User: The target is bacterial phosphoheptose isomerase, and the binder is a nanobody.

Target sequence: MTNIENLSSALAEHQNVMSKLTALLPQIAAVANEMRACLKRGGKILLMGNGGSAADSQHIAAEIVGRYKKERRGLPSIALTTDTSIITSVGNDFGFEFIFSRQVEALCTPLDLVIGLTTSGNSPNVVRAIETAKEIGATTVGMTGGTGGKLAVLCDFCLIMPSSDTPRIQEAHIFVGHSLCELLEAD

Starting nanobody: QVQLVESGGGLVQAGGSLRLSCAASGSISSSNMMGWYRQAPGKQRELVAAIFTDGNPIYADSVKGRFTISRDNAKNTVYLQMNSLKPGDTAVYYCNLNEDRGWEEYEYWGQGTQVTVSS

Computed backbone of the complex, before any changes:
Amino acid sequence: MTNIENLSSALAEHQNVMSKLTALLPQIAAVANEMRACLKRGGKILLMGNGGSAADSQHIAAEIVGRYKKERRGLPSIALTTDTSIITSVGNDFGFEFIFSRQVEALCTPLDLVIGLTTSGNSPNVVRAIETAKEIGATTVGMTGGTGGKLAVLCDFCLIMPSSDTPRIQEAHIFVGHSLCELLEAD
Amino acid sequence: QVQLVESGGGLVQAGGSLRLSCAASGSISSSNMMGWYRQAPGKQRELVAAIFTDGNPIYADSVKGRFTISRDNAKNTVYLQMNSLKPGDTAVYYCNLNEDRGWEEYEYWGQGTQVTVSS
């Protein structure tokens, strides 16, 4: 297979996944409403994930705190993926499974909304963070792929991308993240 | 590199019990979850139960109160005690392990064991 044939196949699969997102639009809108309700009651939006999903978490948090398109005040959001001192100390002292849940324990309140990004739905450190958020009484949201994995069972809402291929799932995740930010800025 | 071997499946009458076991071999991260999925003919694979290394379990709603998951960390073995079995529980049951290794996640599956519940 040539390089162009490989790229064409990947592009076609990307387009196929995006076309299937139409079925998820009502669920995306429902999550956006929950995020708006969270911010209105004085809560904040916490996000976490591993690797590319760590980058997506930071990207989405930046859109909320800074802005997406609309001139407005900063809105409260934290990506739990950024403080390497916390991540390394928790990882060394307690275990890598706890790098996000320890931060949820310290920072999350019942007013907050917690978004776990994991393409399988099954990353142990994300699943543990969501379980901790549920124990606190925060609203929980999964952004996954495949079957939704363990997050589909645990979360109040789970946005399950219609793919099992991690790169395609993460492409869809950022589209959904931008869509949530756009809706969050809508009056 | 990680291999999962299930055992304990079989044929049982409705209302009966079975206990599944799954032993993991190879090098396993301390940041892991083990569990069970099932797949009935013509249906998608679905989560049944999962368990953290500290024994904290997750159950699908359809099995709560009837199934109990447990693990033995010294043996890297997970167990599923299935009570009050119904014909609807008939499926191939797959052992599953997910682990964090740094920022990377790895997922492993067993070959599956058949559970058949006759009415």

What is the site like?

Model: It spans helices and loops of the target, mixing nonpolar residues such as Phe96, Pro124 and Val127 with polar Asn50 and Asn122 and charged Glu97, Arg128 and Lys150. All structures and outcomes here come from computation, with no experimental measurement. Numbering is sequential along each chain and follows no antibody scheme.

User: What do Phe52Met in CDR2 and Asn98Arg in CDR3 do to the nanobody?

Model: The variant ranks lower. Neither it nor the starting nanobody can be placed reliably on the target, so contacts cannot explain why. The start remains the working design.

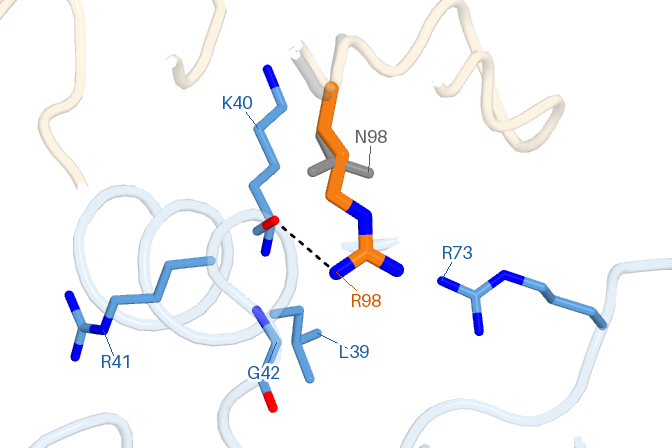
Asn98Arg with target Lys40, Arg41 and Arg73, the old binder overlaid on the new pose, with the old side chain gray, the new one orange and target residues blue. These views use one predicted model apiece and draw its polar contacts as dashes; the description keeps to bonds found in a majority of the models.

User: And Trp103Ile, in CDR3?

Model: The ranking is about the same. Trading the large ring for a smaller branched side chain leaves the binding mode uncertain, and the replacement is not kept.

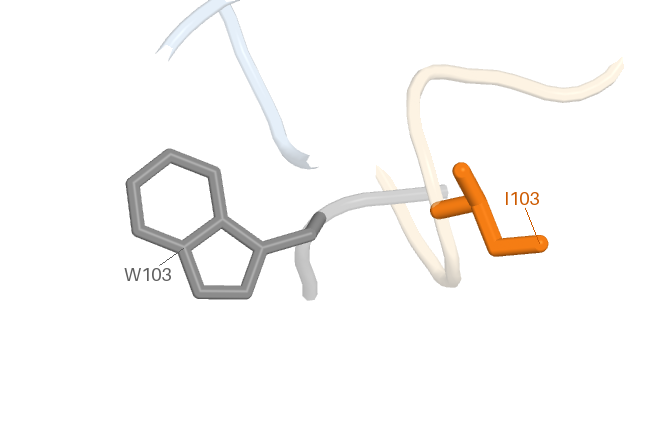
Trp103Ile, the old binder overlaid on the new pose, with no target residue near enough to draw.

User: What about Phe52Leu and Pro57Gly in CDR2, with Asp100Ser in CDR3?

Model: This ranks worse than the start and is dropped. Glycine may loosen a loop that proline restrains, but there is no dependable structure to support that guess.

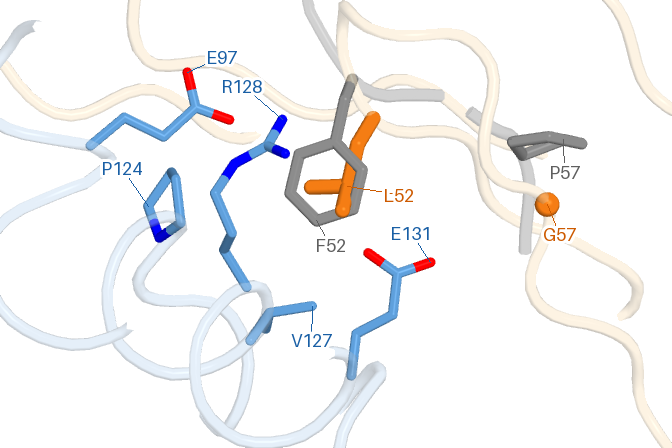
Phe52Leu and Pro57Gly with target Pro124, Val127 and Arg128.

User: How does Phe52Trp fare alone?

Model: Predicted affinity is essentially unchanged. A larger aromatic ring does not settle the nanobody's placement, so Phe52 stays.

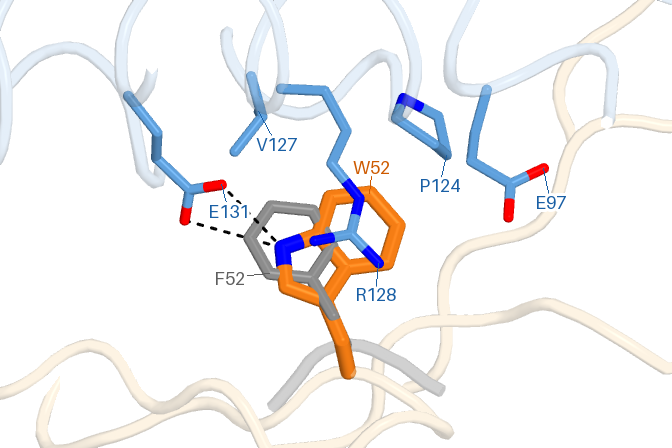
Phe52Trp with target Val127, Arg128 and Glu131.

User: What happens with Asp100Met?

Model: The modelled interaction gets far stronger, and this becomes the working design. The nanobody now has a well-defined placement, with its Met100 lying against target Asn50, Phe96, Pro124 and Asn125. A flexible, nonpolar side chain probably suits the phenylalanine and proline rings better than aspartate, whose charge is costly to bury.

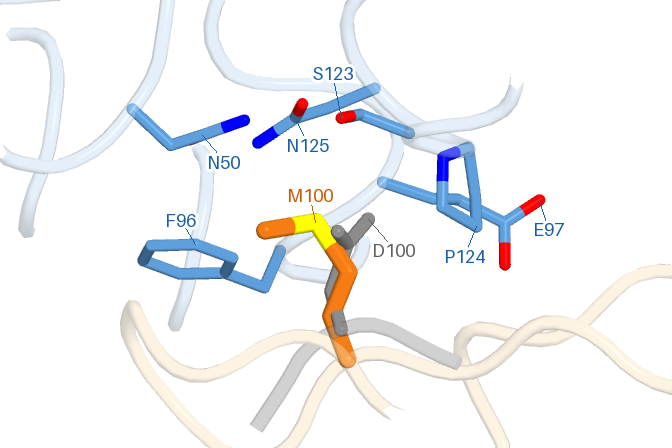
Asp100Met with target Asn50, Phe96, Pro124 and Asn125.

User: From there, what do Phe52Met, Thr53Pro and Asp54Trp do in CDR2?

Model: Predicted affinity decreases sharply, and the variant is discarded. In the working design, binder Phe52 rests on target Val127 and Arg128, Thr53 grazes target Glu97, and Asp54 forms a salt bridge with target Arg128. The variant has no reliable placement. Losing the charge pair could contribute, as could losing the ring or constraining the backbone with proline.

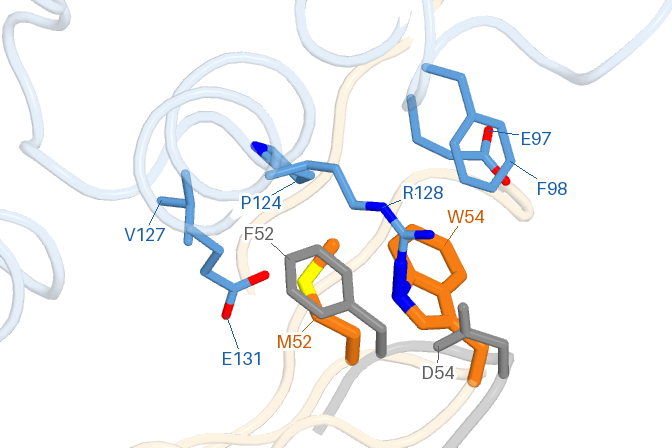
Phe52Met and Asp54Trp with target Glu97, Val127 and Arg128.

User: What about Asp54Leu, with Asn98Trp and Gly102Ser in CDR3?

Model: It ranks far lower, so the working design stands. Beforehand, binder Asn98 touches target Asn122 and hydrogen bonds to target Lys150, while binder Gly102 just reaches target Phe96. Afterwards the arrangement is uncertain. Leucine cannot keep the salt bridge, and tryptophan may crowd a polar spot, but their effects cannot be separated.

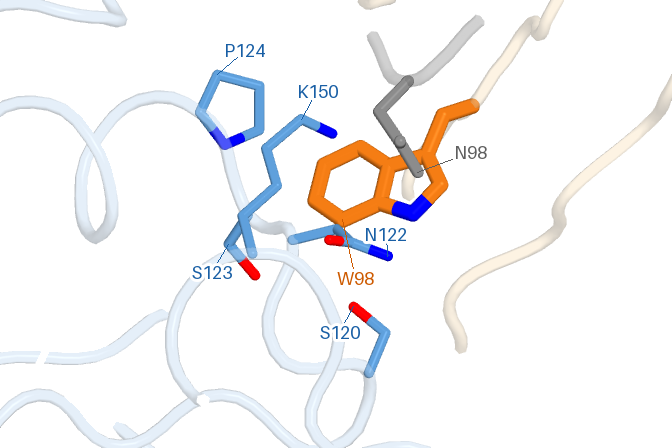
Asn98Trp with target Asn122, Pro124 and Lys150.

User: And Glu99Phe, in CDR3?

Model: The ranking holds about level, and the replacement is not adopted. Either side chain only brushes target Pro124, which may explain the tolerance. Other contacts shift both ways: binder Trp103 gains target Ile87, for example, while binder Met100 loses target Phe96.

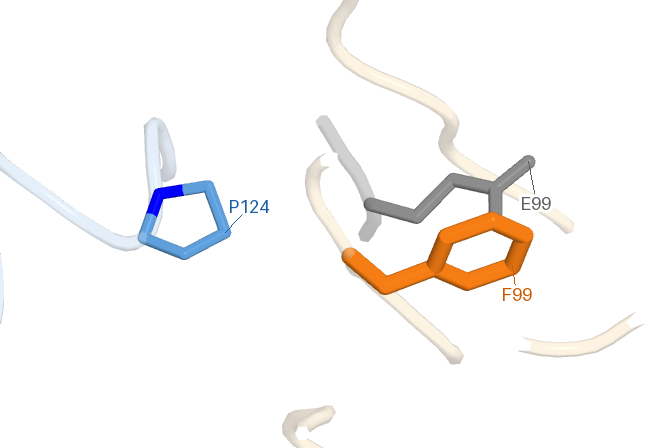
Glu99Phe with target Pro124.

User: How about Met33Leu in CDR1, Asn56Ser in CDR2 and Met100Leu together?

Model: The modelled interaction gets weaker, so none is kept. Binder residue 33 retains target Val127 and Lys150 but loses Pro124. Residue 56 gives up a hydrogen bond to target Glu131 and only skims Arg128. Residue 100 retains target Pro124 and Asn125 but loses Asn50 and Phe96. Branched leucine may lack methionine's reach, though no single replacement can be blamed.

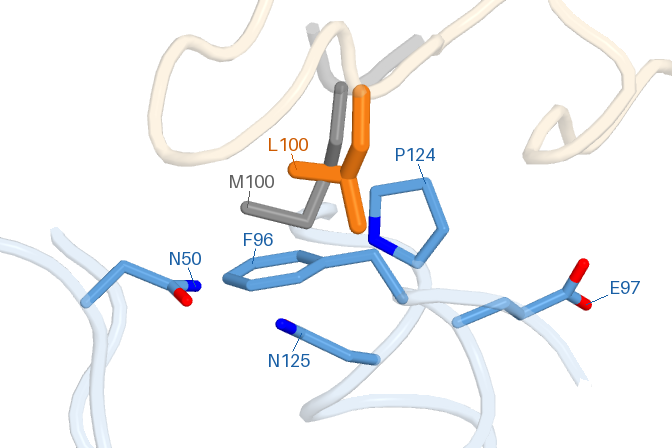
Met100Leu with target Asn50, Phe96, Pro124 and Asn125.

User: What does Glu105Ala do in CDR3?

Model: Predicted affinity decreases. Binder Glu105 hydrogen bonds to target Asn50 and Ser123 and lies against that serine, whereas alanine makes no consistent contact. New packing by binder Asn98 and Trp103 apparently cannot make up for those bonds, so glutamate stays.

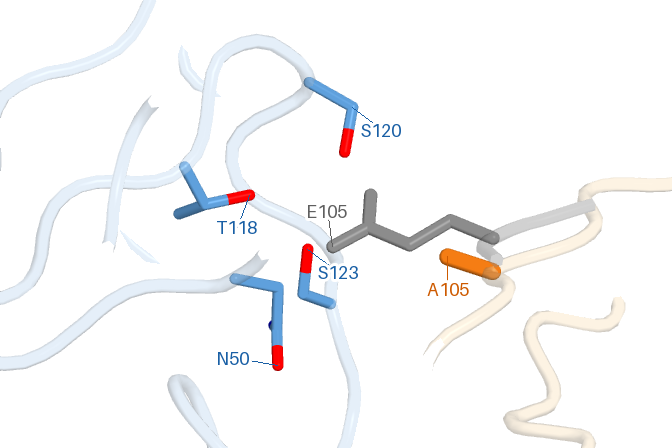
Glu105Ala with target Asn50 and Ser123.

User: And Met100Lys?

Model: That ranks far worse, and methionine is retained. Its contacts with target Asn50, Phe96, Pro124 and Asn125 give way to an unsettled complex. Lysine is also long and flexible, so the likely problem is a charge in this partly nonpolar patch, as with the original aspartate.

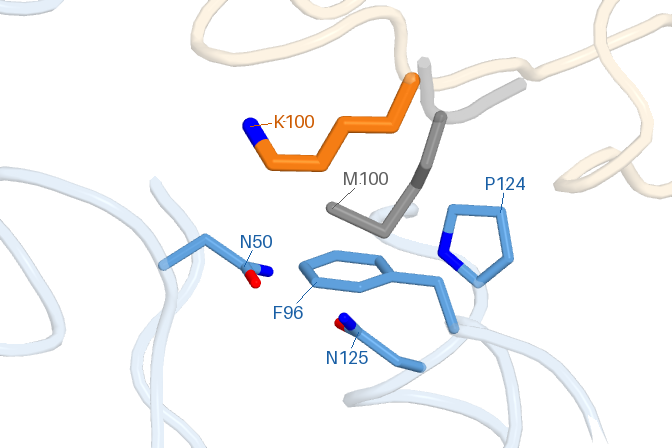
Met100Lys with target Asn50, Phe96, Pro124 and Asn125.

User: What comes of Met33Arg, Phe52Ile and Asn98Arg?

Model: The modelled interaction gets much weaker, and the working design is unchanged. Binder Met33 and Asn98 both contact target Lys150, so two arginines there may be repelled. Isoleucine also removes the ring resting on target Val127 and Arg128. With no trustworthy placement for the variant, both explanations are tentative.

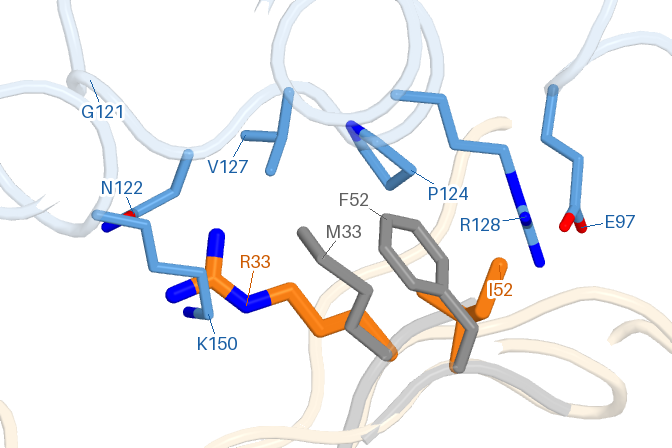
Met33Arg and Phe52Ile, overlaid on the earlier pose, with target Val127, Arg128 and Lys150.

User: What about Asp54Asn, with Gly102Asn and Glu107Leu in CDR3?

Model: This variant ranks much lower and is set aside. Its binding mode is unclear. Asparagine at 54 lacks the charge that pairs with target Arg128, leucine cannot reproduce binder Glu107's hydrogen bond to target Asn122, and residue 102 gains bulk near target Phe96. Any of these could matter.

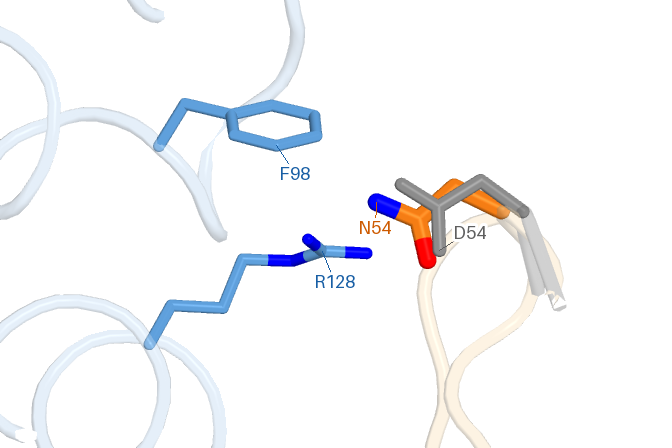
Asp54Asn, overlaid on the earlier pose, with target Phe98 and Arg128.

User: How do Tyr59Met in CDR2 and Asn98Tyr fare?

Model: They rank worse and are not carried forward. Binder residue 59 has only marginal contact with target Val153 either way. The new Tyr98 hydrogen bonds to target Ser120 and packs against Ser120, Asn122 and Pro124. However, hydrogen bonds from binder residues 96 and 98 to target Lys150 disappear, as does the one from binder Glu107 to target Asn122. The ring may disrupt more than it adds.

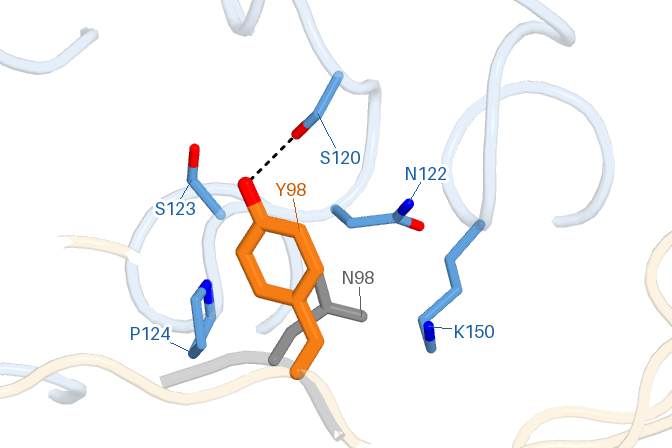
Asn98Tyr with target Ser120, Asn122, Pro124 and Lys150.

User: And Tyr59Lys with Trp103Leu?

Model: Predicted affinity increases, and both join the working design. Binder Lys59 has no persistent target contact, while residue 103 moves from target Asn50 and Phe96 to Asn50 and Gly51. Binder Thr53 gains a hydrogen bond to target Glu97, and Met100 exchanges target Phe96 for Ser123, though hydrogen bonds to target Asn122 and Glu131 are lost. The smaller leucine may let CDR3 settle differently, but the gain belongs to the pair.

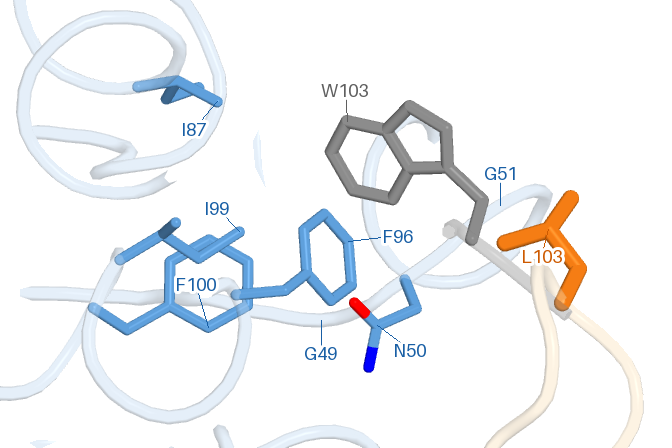
Trp103Leu with target Asn50, Gly51 and Phe96.

User: What does Met100Leu do by itself in this design?

Model: It ranks lower, so Met100 stays. Methionine here contacts target Asn50, Ser123 and Pro124, while leucine shifts to target Glu97, Pro124 and Asn125. Binder Leu103 also leaves target Asn50 and Gly51 for Phe96, and binder Thr53 loses its hydrogen bond. This suggests that shape matters at position 100 as well as hydrophobicity.

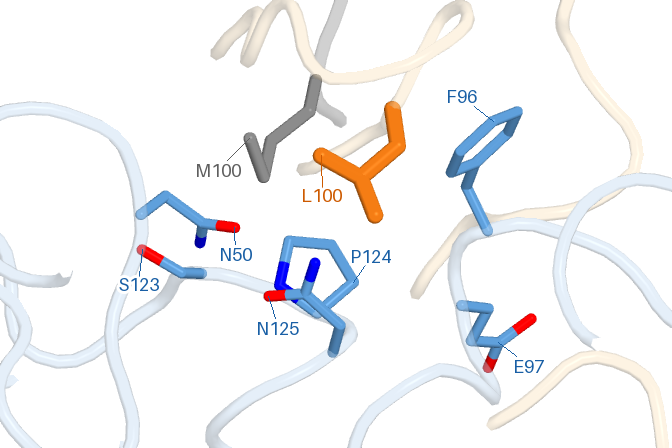
Met100Leu with target Asn50, Glu97, Ser123 and Pro124.

User: What about Ser31Gly and Met33Asn in CDR1, together with Glu99Phe?

Model: The modelled interaction gets stronger, and all three are kept. Binder Met33 lies against target Asn122, Pro124, Val127 and Lys150; Asn33 keeps only the lysine but adds a hydrogen bond to it. Binder residues 31 and 99 touch the target lightly before and after. Among other shifts, framework Tyr37 moves its hydrogen bond from target Lys150 to Asn122, and binder Phe52 gains target Pro124. Asn33's bond is a plausible contributor, but no variant isolates it.

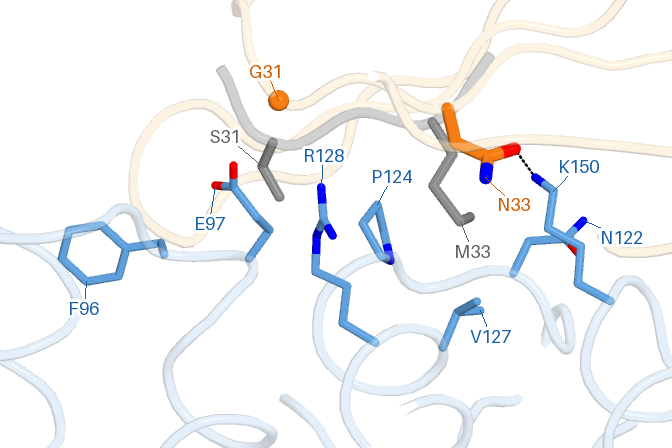
Met33Asn and Ser31Gly with target Glu97, Pro124 and Lys150.

User: And Asn56Asp?

Model: It ranks higher and becomes the working design. Binder Asn56 grazes target Glu131 and Glu135, and aspartate grazes only Glu131. Elsewhere, binder Glu105 gains packing against target Asn50. These contacts do not readily explain a gain from adding negative charge near glutamates.

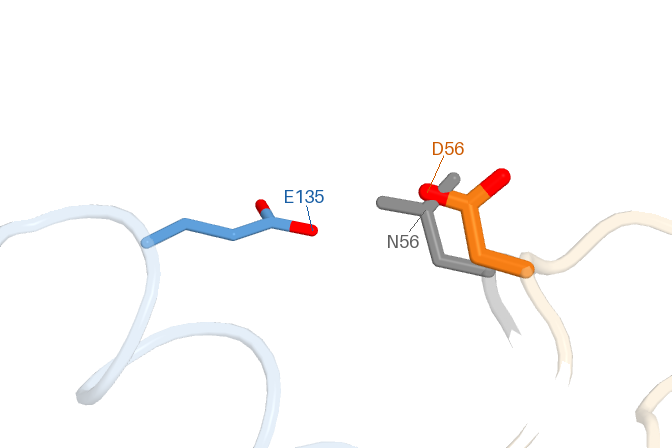
Asn56Asp with target Glu135.

User: Which design comes out best overall?

Model: The one carrying Ser31Gly, Met33Asn, Asn56Asp, Tyr59Lys, Glu99Phe, Asp100Met and Trp103Leu. It ranks far better than the start, and its interface is predicted with confidence.

Its sequence: QVQLVESGGGLVQAGGSLRLSCAASGSISSGNNMGWYRQAPGKQRELVAAIFTDGDPIKADSVKGRFTISRDNAKNTVYLQMNSLKPGDTAVYYCNLNFMRGLEEYEYWGQGTQVTVSS

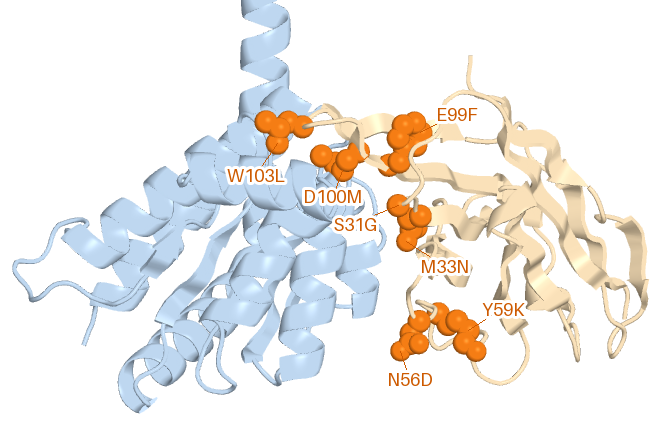
The whole final complex, with the target pale blue, the binder pale orange and side chains that differ from the start as orange spheres.

User: So what does this target want from a binder?

Model: The predictions most clearly favor methionine at binder position 100, against target Phe96, Glu97, Pro124 and Asn125, and glutamate at 105, hydrogen bonding to target Asn50 and Ser123. Single replacements support both.

The other preferences rest largely on combined replacements and the final model. They favor polar partners for two target residues: binder Asn33 and Asn96 for target Lys150, and binder Tyr37 and Glu107 for target Asn122. A compact Asn98 sits by target Pro124, and acidic Asp54 pairs with target Arg128. For nonpolar packing, binder Phe52 covers target Pro124, Val127, Arg128 and Glu131, binder Leu103 meets target Phe96, and binder Leu47 and Ile58 lie along target Lys150 and Val153.

The predictions argue against a charge or leucine at binder position 100, and against trimming Glu105 to alanine. Less certainly, they disfavor bulky residues at 98, removing the negative charge at 54 and losing the aromatic ring at 52.